# Nanobody design against 2-iminobutanoate/2-iminopropanoate deaminase

Target, 2-iminobutanoate/2-iminopropanoate deaminase: MRVLQPAEWSKPRGFSHGVAFDGPGKWIVLAGQTGGENGEYQPDMAAQVGTALKRIVKLLGEAGAGPEHIVRLTWYLTSRSEYEAAGGGIGAAWKETLGRNFPPSTLLYIDGLVDQRAKVEIEVTAFVPGA

Starting nanobody, numbered sequentially along the chain: QVQLVETGGGLVQAGGSLRLSCVASGGTSRIYGMGWFRQAPGKERDFVAGISWRGGTTYYQDSVKGRFTISRDNAKNTVYLQMNSLKPEDTAVYYCKADLLSPGRPSFENDVWGRGTLVTVSS

The predicted pose of the binder on its target:
């Protein structure tokens, strides 16, 4: 895996501009994960992020992959102000689940998610290089 | 270049109050959120409270809800942490953190930190 970084661009913090792969491997494409579990949503956006990320890691594990194999991550968030206020809590949830893995990512604020209680949905694509 | 300076730490008896201040300077137009973290001896730095720079929405760790209040004064580029009903377990170095805009991404490495201010709560 090669991280894409034009020499004249500032280095990103907390993400990568892109990654490139050569050769064979296994692509893993996940459905978006919300912060819901057992029919319930925690009220805090940071707690919902934690739940969504734990669900993603569990799904990757089903395919023999880990957080280091994530190559694309997209955030769908329902509230700019909640996200801006909860940065520390979200960072803690990230560290607990994805550690120091900072894949290429996109973050969007949207009008809503299918379940009105959901504050976040996270969509992941991963790649496990072959031998 | 954003710089953060914390003040207001000190020694206080359990049940007492302190007000921490964090003044931001340099490039403050890039700040989208501010927060407080604390680090007790031998422990990792833990989140305490955060505030949206523009909207004023707040977020608190459960252990401090109802006791601590984060606020800001836009004209002074200052964030405050009012700490009431202090307990010995609140003893820590308190750090101010600014979250800076990064194009379209969450960024946990775009942070700017203050040097910290010590809060000691005696029993």
């Amino acid at each position: 895996m090669r991280v894409l970084q034009p020499a004249e661009w500032s280095k990103p913090r907390g993400f990568s501009h892109g990654v490139a792969f050569d050769g064979p491997g296994k692509w893993i494409v996940l459905a978006g994960q919300t912060g819901g579990e057992n029919g319930e949503y925690q009220p805090d956006m940071a707690a919902q992020v934690g739940t969504a990320l734990k669900r993603i890691v569990k799904l990757l594990g089903e395919a023999g992959a880990g957080p280091e194999h994530i190559v694309r991550l997209t955030w769908y968030l329902t509230s700019r102000s909640e996200y801006e206020a909860a940065g520390g809590g979200i960072g803690a949830a990230w560290k607990e689940t994805l550690g120091r893995n900072f894949p290429p990512s996109t973050l969007l604020y949207i009008d809503g998610l299918v379940d009105q209680r959901a504050k976040v949905e996270i969509e992941v694509t991963a790649f496990v290089p072959g031998a | 270049q954003v710089q953060l300076v914390e003040t207001g730490g000190g020694l206080v008896q359990a049940g007492g109050s302190l007000r921490l201040s964090c003044v931001a300077s340099g490039g403050t137009s890039r700040i989208y959120g501010m927060g407080w973290f604390r680090q007790a001896p031998g422990k990792e730095r833990d989140f305490v409270a955060g505030i949206s720079w523009r909207g004023g929405t707040t977020y608190y760790q459960d252990s401090v809800k109802g006791r601590f209040t984060i606020s800001r004064d836009n004209a002074k580029n200052t964030v405050y942490l009012q700490m009431n009903s202090l307990k010995p377990e609140d003893t820590a170095v308190y750090y101010c953190k600014a979250d800076l805009l990064s194009p379209g991404r969450p960024s946990f490495e775009n942070d700017v930190w203050g040097r910290g201010t010590l809060v000691t709560v005696s029993s």

All structures, and all reported gains, losses and neutral effects, were computational estimates rather than measurements.

## The CDR loops

Step 1 changed the starting nanobody, which served as the template, by Y32->D in CDR1 and R105->I and N110->Q in CDR3. The template had no reliable placement on the target, so the old residues had no known partners. The variant was predicted to bind worse and was dropped. It could not be placed either, and no single change could be blamed.

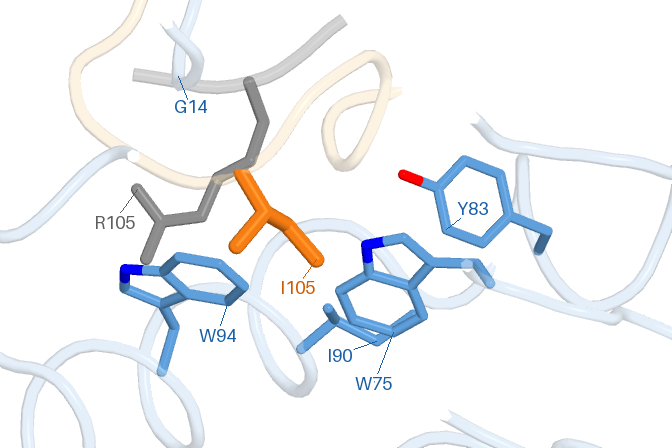
R105->I near target W75, Y83 and W94, with the old binder laid onto the new pose, the old side chain gray, the new one orange and target residues blue. Only one of the repeated predictions is pictured each time, with dashes for its possible hydrogen bonds; the description keeps to bonds found in a majority of the models.

Step 2 made T57->S in CDR2, at a threonine with no established contacts. In the prediction, the variant performed about on par with the template, which was retained. Serine kept the hydroxyl and shed a methyl group, but the binding mode remained uncertain.

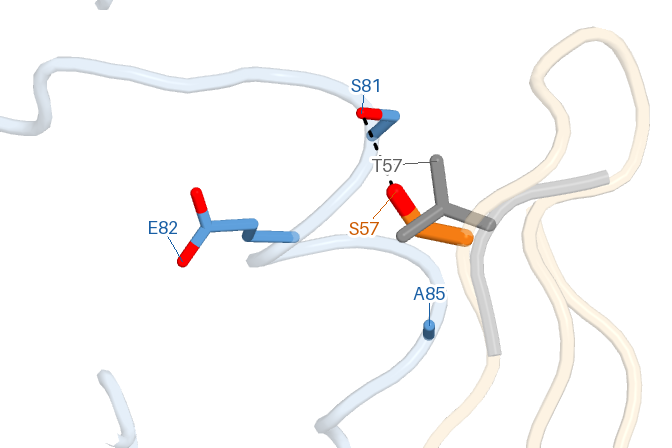
T57->S with target S81, E82 and A85.

Step 3 tested R105->L at the unplaced CDR3 arginine. Introduced into the template, it produced a predicted loss in binding. Exchanging a long, positive side chain for a hydrophobic one yielded no dependable pose, so there were no contacts to explain the loss.

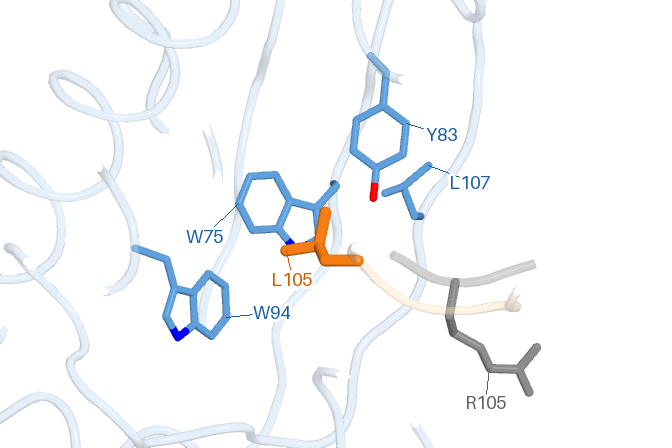
R105->L near target W75, Y83, W94 and L107, with the old binder laid onto the new pose.

Step 4 altered CDR3 by D111->K, reversing the charge of a residue whose partners were unknown. The modelled grip on the target loosened. The lysine found no credible partner, and whether its charge or its length mattered stayed open.

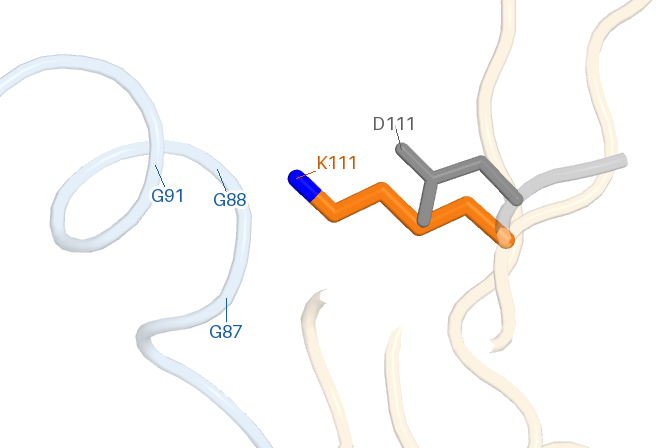
D111->K with target G87, G88 and G91.

Step 5 returned to the binder's T57, still without assigned contacts, with T57->N. Computationally, the variant bound unfavorably compared with the template. Its position on the target was unresolved, but the contrast with serine suggested that polar side chains were not interchangeable here.

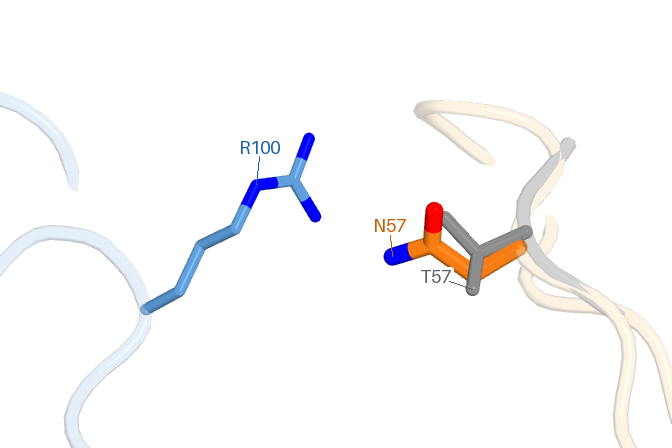
T57->N near target R100, with the old binder laid onto the new pose.

Step 6 made G33->N in CDR1, where the glycine had no known target neighbor. The computed outcome was negative for binding, and no trustworthy complex emerged. Asparagine may have crowded a spot that previously held no side chain.

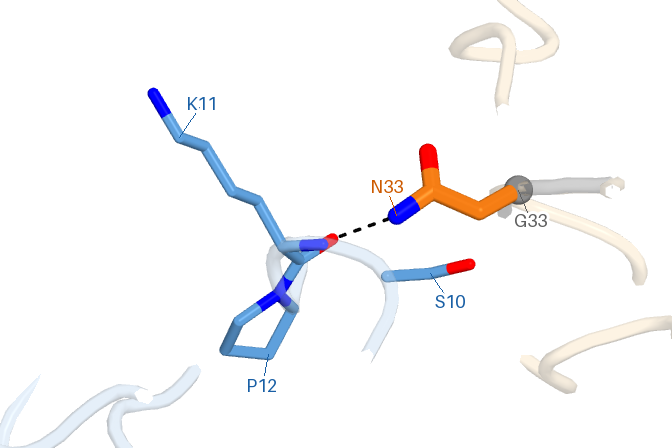
G33->N near target S10, K11 and P12, with the old binder laid onto the new pose.

Step 7 combined T57->R in CDR2 with G104->H and F108->Y in CDR3, none at a site with defined contacts. This variant was expected to bind worse and was set aside. All three side chains grew, but their effects could not be separated and the pose stayed doubtful.

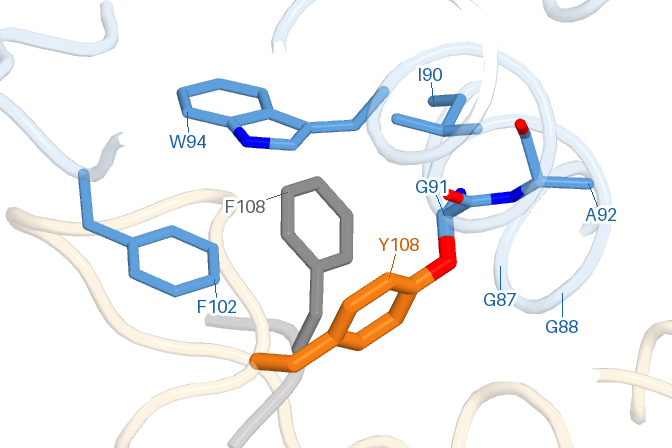
F108->Y with target G87, I90, G91, W94 and F102.

## The base of CDR2

Step 8 shortened the binder's I51, which had no identified target partner, by I51->V. The variant performed worse than the template in the prediction and again lacked a convincing placement. This position commonly faces into a nanobody's own core, so the missing carbon may have left the loop less well supported.

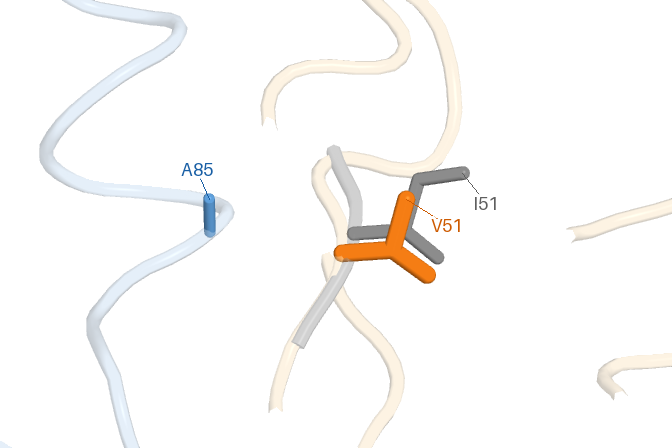
I51->V with target A85.

Step 9 replaced the same isoleucine by I51->H. This produced a computed loss in binding, with no interpretable contacts. Both a smaller aliphatic group and a polar ring had fared worse, consistent with isoleucine fitting the nanobody's interior better.

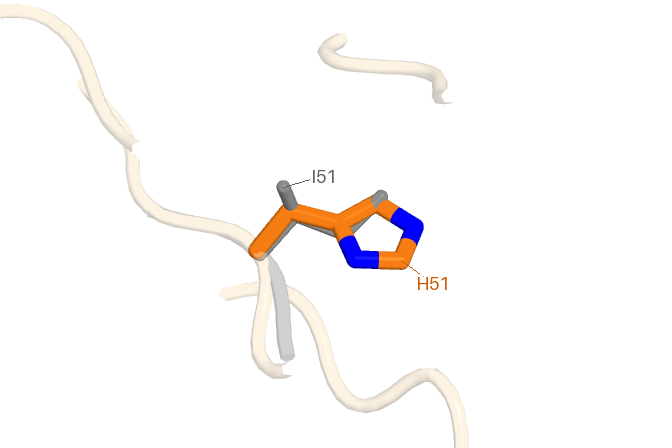
I51->H, with the old binder laid onto the new pose and no target residue close enough to be drawn.

## CDR3 and CDR2 position 57

Step 10 altered CDR3 by S102->L, P103->G and N110->D, all at residues with undetermined contacts. The predicted grip weakened. The set added a hydrophobic group, removed a backbone restraint and introduced a negative charge, but without a settled pose the cause was unclear.

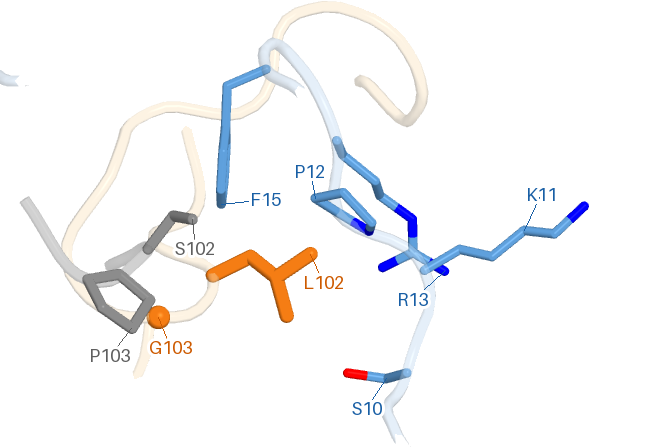
S102->L and P103->G with target S10, K11, P12, R13 and F15.

Step 11 brought together T57->F in CDR2 and P106->M and E109->D in CDR3. The old residues had no reliable partners. In the model, this binder compared unfavorably with the template. It offered no firm interface from which to judge the aromatic ring, the lost proline or the shorter acid.

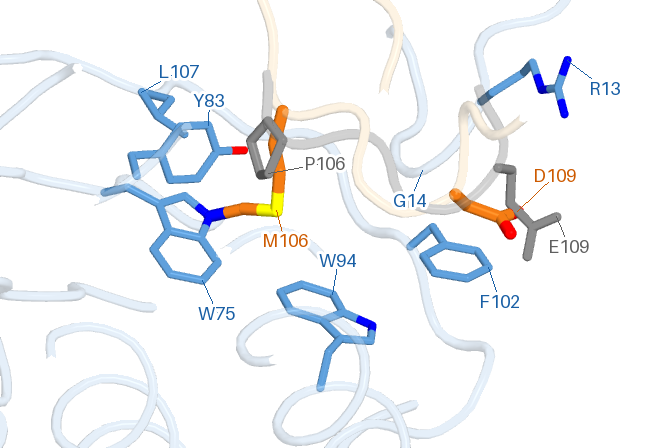
P106->M and E109->D with target R13, G14, W75, W94 and F102.

Step 12 combined T57->S with R105->G and D111->G, again at residues with no established contacts. The computed outcome was strongly positive for binding, and the variant became the template with all three changes.

The nanobody now had a well-defined pose. Its S57 lay against target S81 and E82, hydrogen bonding to S81 and to the backbone of E82, a natural role for a small hydroxyl beside a polar helix. Binder G105 only grazed target F15 and S105, and binder G111 just reached target R13.

T57->S alone had been roughly neutral, so the gain apparently needed one or both glycines, possibly together with the serine. Because the glycines touched so little, they probably helped by removing bulk or letting CDR3 bend into place. That would also fit the poor results with leucine at 105 and lysine at 111.

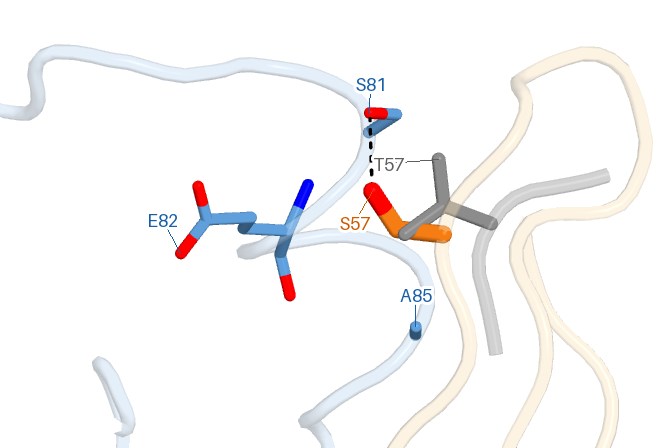
T57->S with target S81, E82 and A85.

## CDR3 at the target's aromatic residues

Step 13 made G105->Y, P106->M and F108->A. In the template, binder G105 skimmed target F15 and S105, P106 rested on target W75 and S105, and F108 nestled against target W75, G87, I90, G91 and W94. The variant was predicted to bind far worse and was dropped.

The defined pose disappeared. Alanine could hardly have filled the hydrophobic site occupied by the phenyl ring, but the tyrosine's bulk and the loss of proline's rigidity were also plausible causes. No variant separated them.

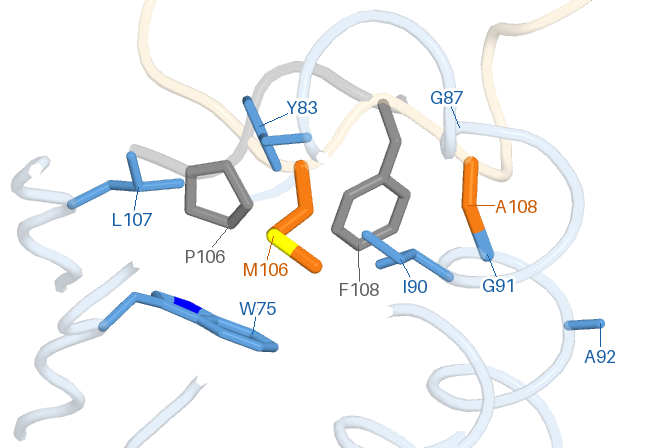
P106->M and F108->A with target W75, Y83, I90, G91 and L107.

Step 14 made S102->D, where the binder's serine had only brushed target F15. The variant was computed to perform about as well as the template and was not carried forward. Aspartate sat more fully against F15, while binder S107 lost its backbone hydrogen bond to target Y83. The two effects may have offset each other.

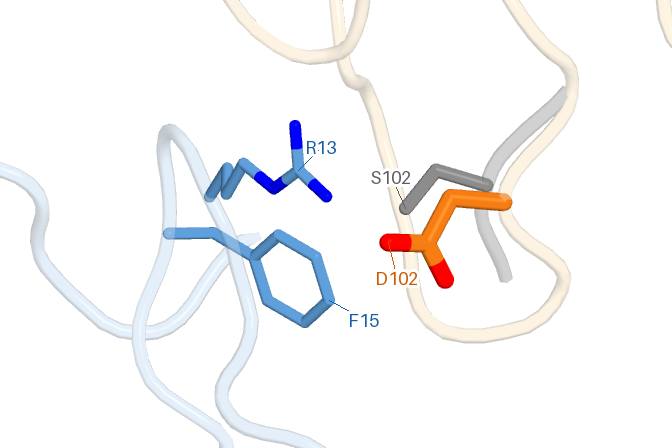
S102->D with target R13 and F15.

## The contacts around target S81 and E84

Step 15 introduced S52->K and G56->R in CDR2 and G111->R in CDR3. Binder S52 had packed against target S81 and E84 and hydrogen bonded to E84, while G56 lightly touched target S81 and G111 lightly touched target R13. Together, the changes produced a large predicted loss in binding.

The variant could no longer be placed reliably. Positive charges might seem suited to the target's acidic E82 and E84, but long side chains probably lacked room where serine and glycine had approached closely. An arginine at 111 might also have repelled target R13. The individual contributions remained unknown.

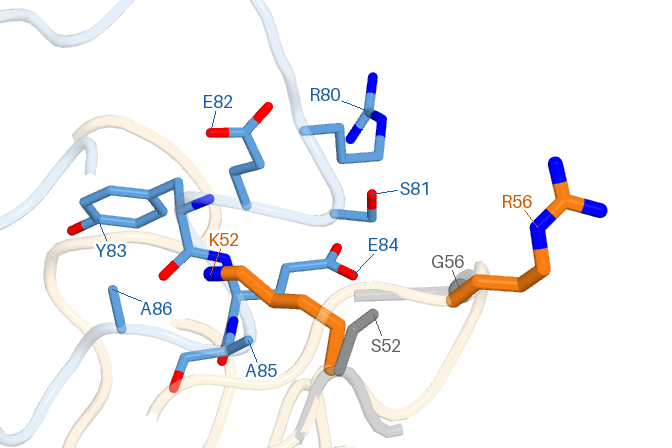
S52->K and G56->R near target R80, S81, E82 and E84, with the variant laid onto the earlier design's pose.

Step 16 altered CDR1 by Y32->T, at a tyrosine that leaned on target E84. The modelled grip tightened, and this variant became the template.

Threonine still packed against E84. Binder S52 stopped packing on that glutamate but kept its hydrogen bond to it. These contacts did not readily explain the gain, although a compact polar side chain may have suited the space beside E84 better than an aromatic ring.

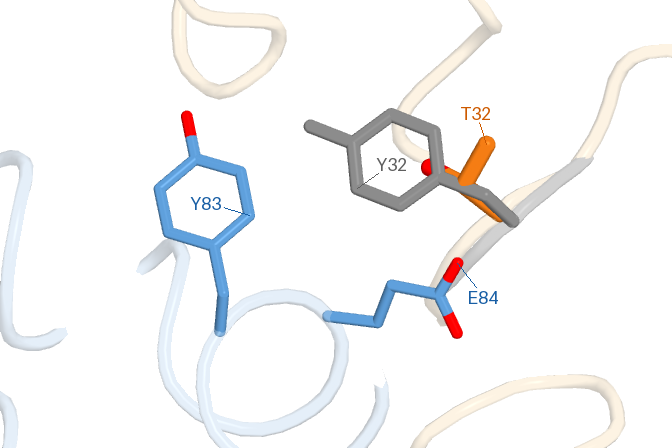
Y32->T with target Y83 and E84.

Step 17 tested S52->L by itself, replacing the serine that sat against target S81 and hydrogen bonded to target E84. Computationally, the variant bound much less favorably than the template, which was retained.

No dependable pose survived. Leucine could not supply the hydrogen bond and put a bulky hydrophobic group beside a carboxylate. Along with the lysine variant in step 15, this suggested that the site called for a small hydrogen-bonding residue.

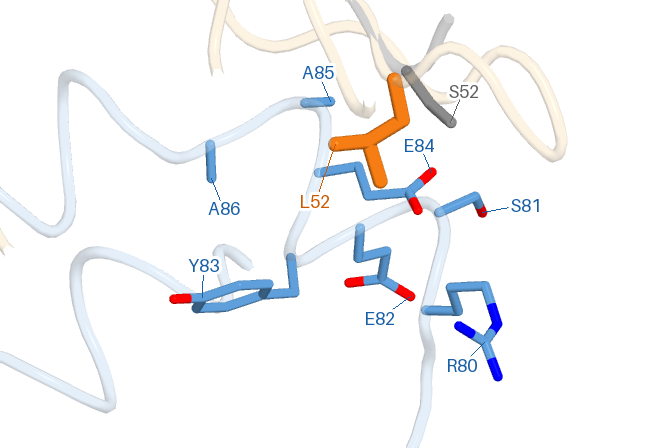
S52->L near target S81, E84 and A85, with the variant laid onto the earlier design's pose.

Step 18 made G33->K in CDR1, where the glycine had made only glancing contact with target E84. The computed outcome was strongly negative for binding, and the change was discarded.

The pose became uncertain, with no evidence of a salt bridge to E84. Asparagine had also fared worse here on the starting nanobody, so the likeliest reading was that position 33 had little room for a side chain.

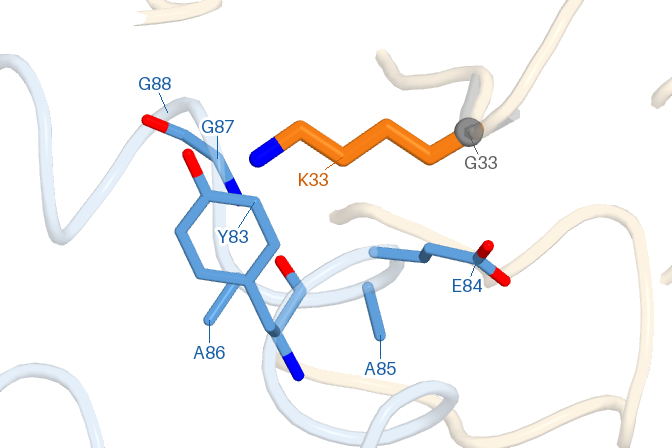
G33->K near target Y83, E84 and A85, with the variant laid onto the earlier design's pose.

## The whole interface

The best design was the template from step 16, carrying Y32->T, T57->S, R105->G and D111->G. It had a confidently modelled interface and was predicted to bind far better than the starting nanobody.

Final sequence: QVQLVETGGGLVQAGGSLRLSCVASGGTSRITGMGWFRQAPGKERDFVAGISWRGGSTYYQDSVKGRFTISRDNAKNTVYLQMNSLKPEDTAVYYCKADLLSPGGPSFENGVWGRGTLVTVSS

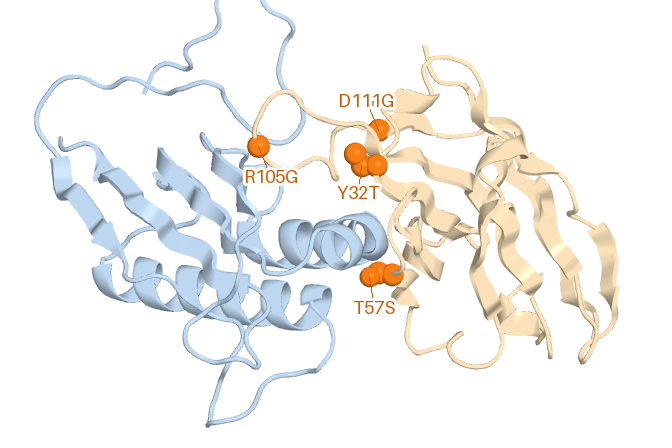
The final complex, with the target pale blue, the binder pale orange and side chains that differ from the start shown as orange spheres.

The predictions favored small polar residues facing the target's helical stretch from S81 to E84. Binder S57 hydrogen bonded to S81 and the E82 backbone, S52 hydrogen bonded to E84, and T32 packed against E84. Serine at 52 had direct support from a single change, whereas the serine at 57 helped, if at all, only in combination.

Aromatic side chains covered the less polar surface. Binder F108 occupied the site formed by target W75, G87, I90, G91 and W94, though its contribution was never tested alone. Framework F37 and F47 lay over target G88, and binder Y59 rested on target D44, A46, A85 and A86.

CDR3 also contributed backbone hydrogen bonds, from S107 to target Y83 and from G111 to target R13, while its E109 packed against target G14 and F102. In the framework, binder E44 formed a salt bridge with target K95, and binder K65 formed one with target D44. Binder D62 lay close to that same aspartate, a possible repulsion that went untested.

Overall, the predictions favored a binder that kept these aromatic contacts and charge pairs, with isoleucine at 51, serine at 52, threonine at 32, and glycine at 33 and in the CDR3 pair 105 and 111. They disfavored larger side chains at 33, 52, 105 and 111, including lysines placed beside the target's E84, where a close fit appeared to matter more than an opposite charge.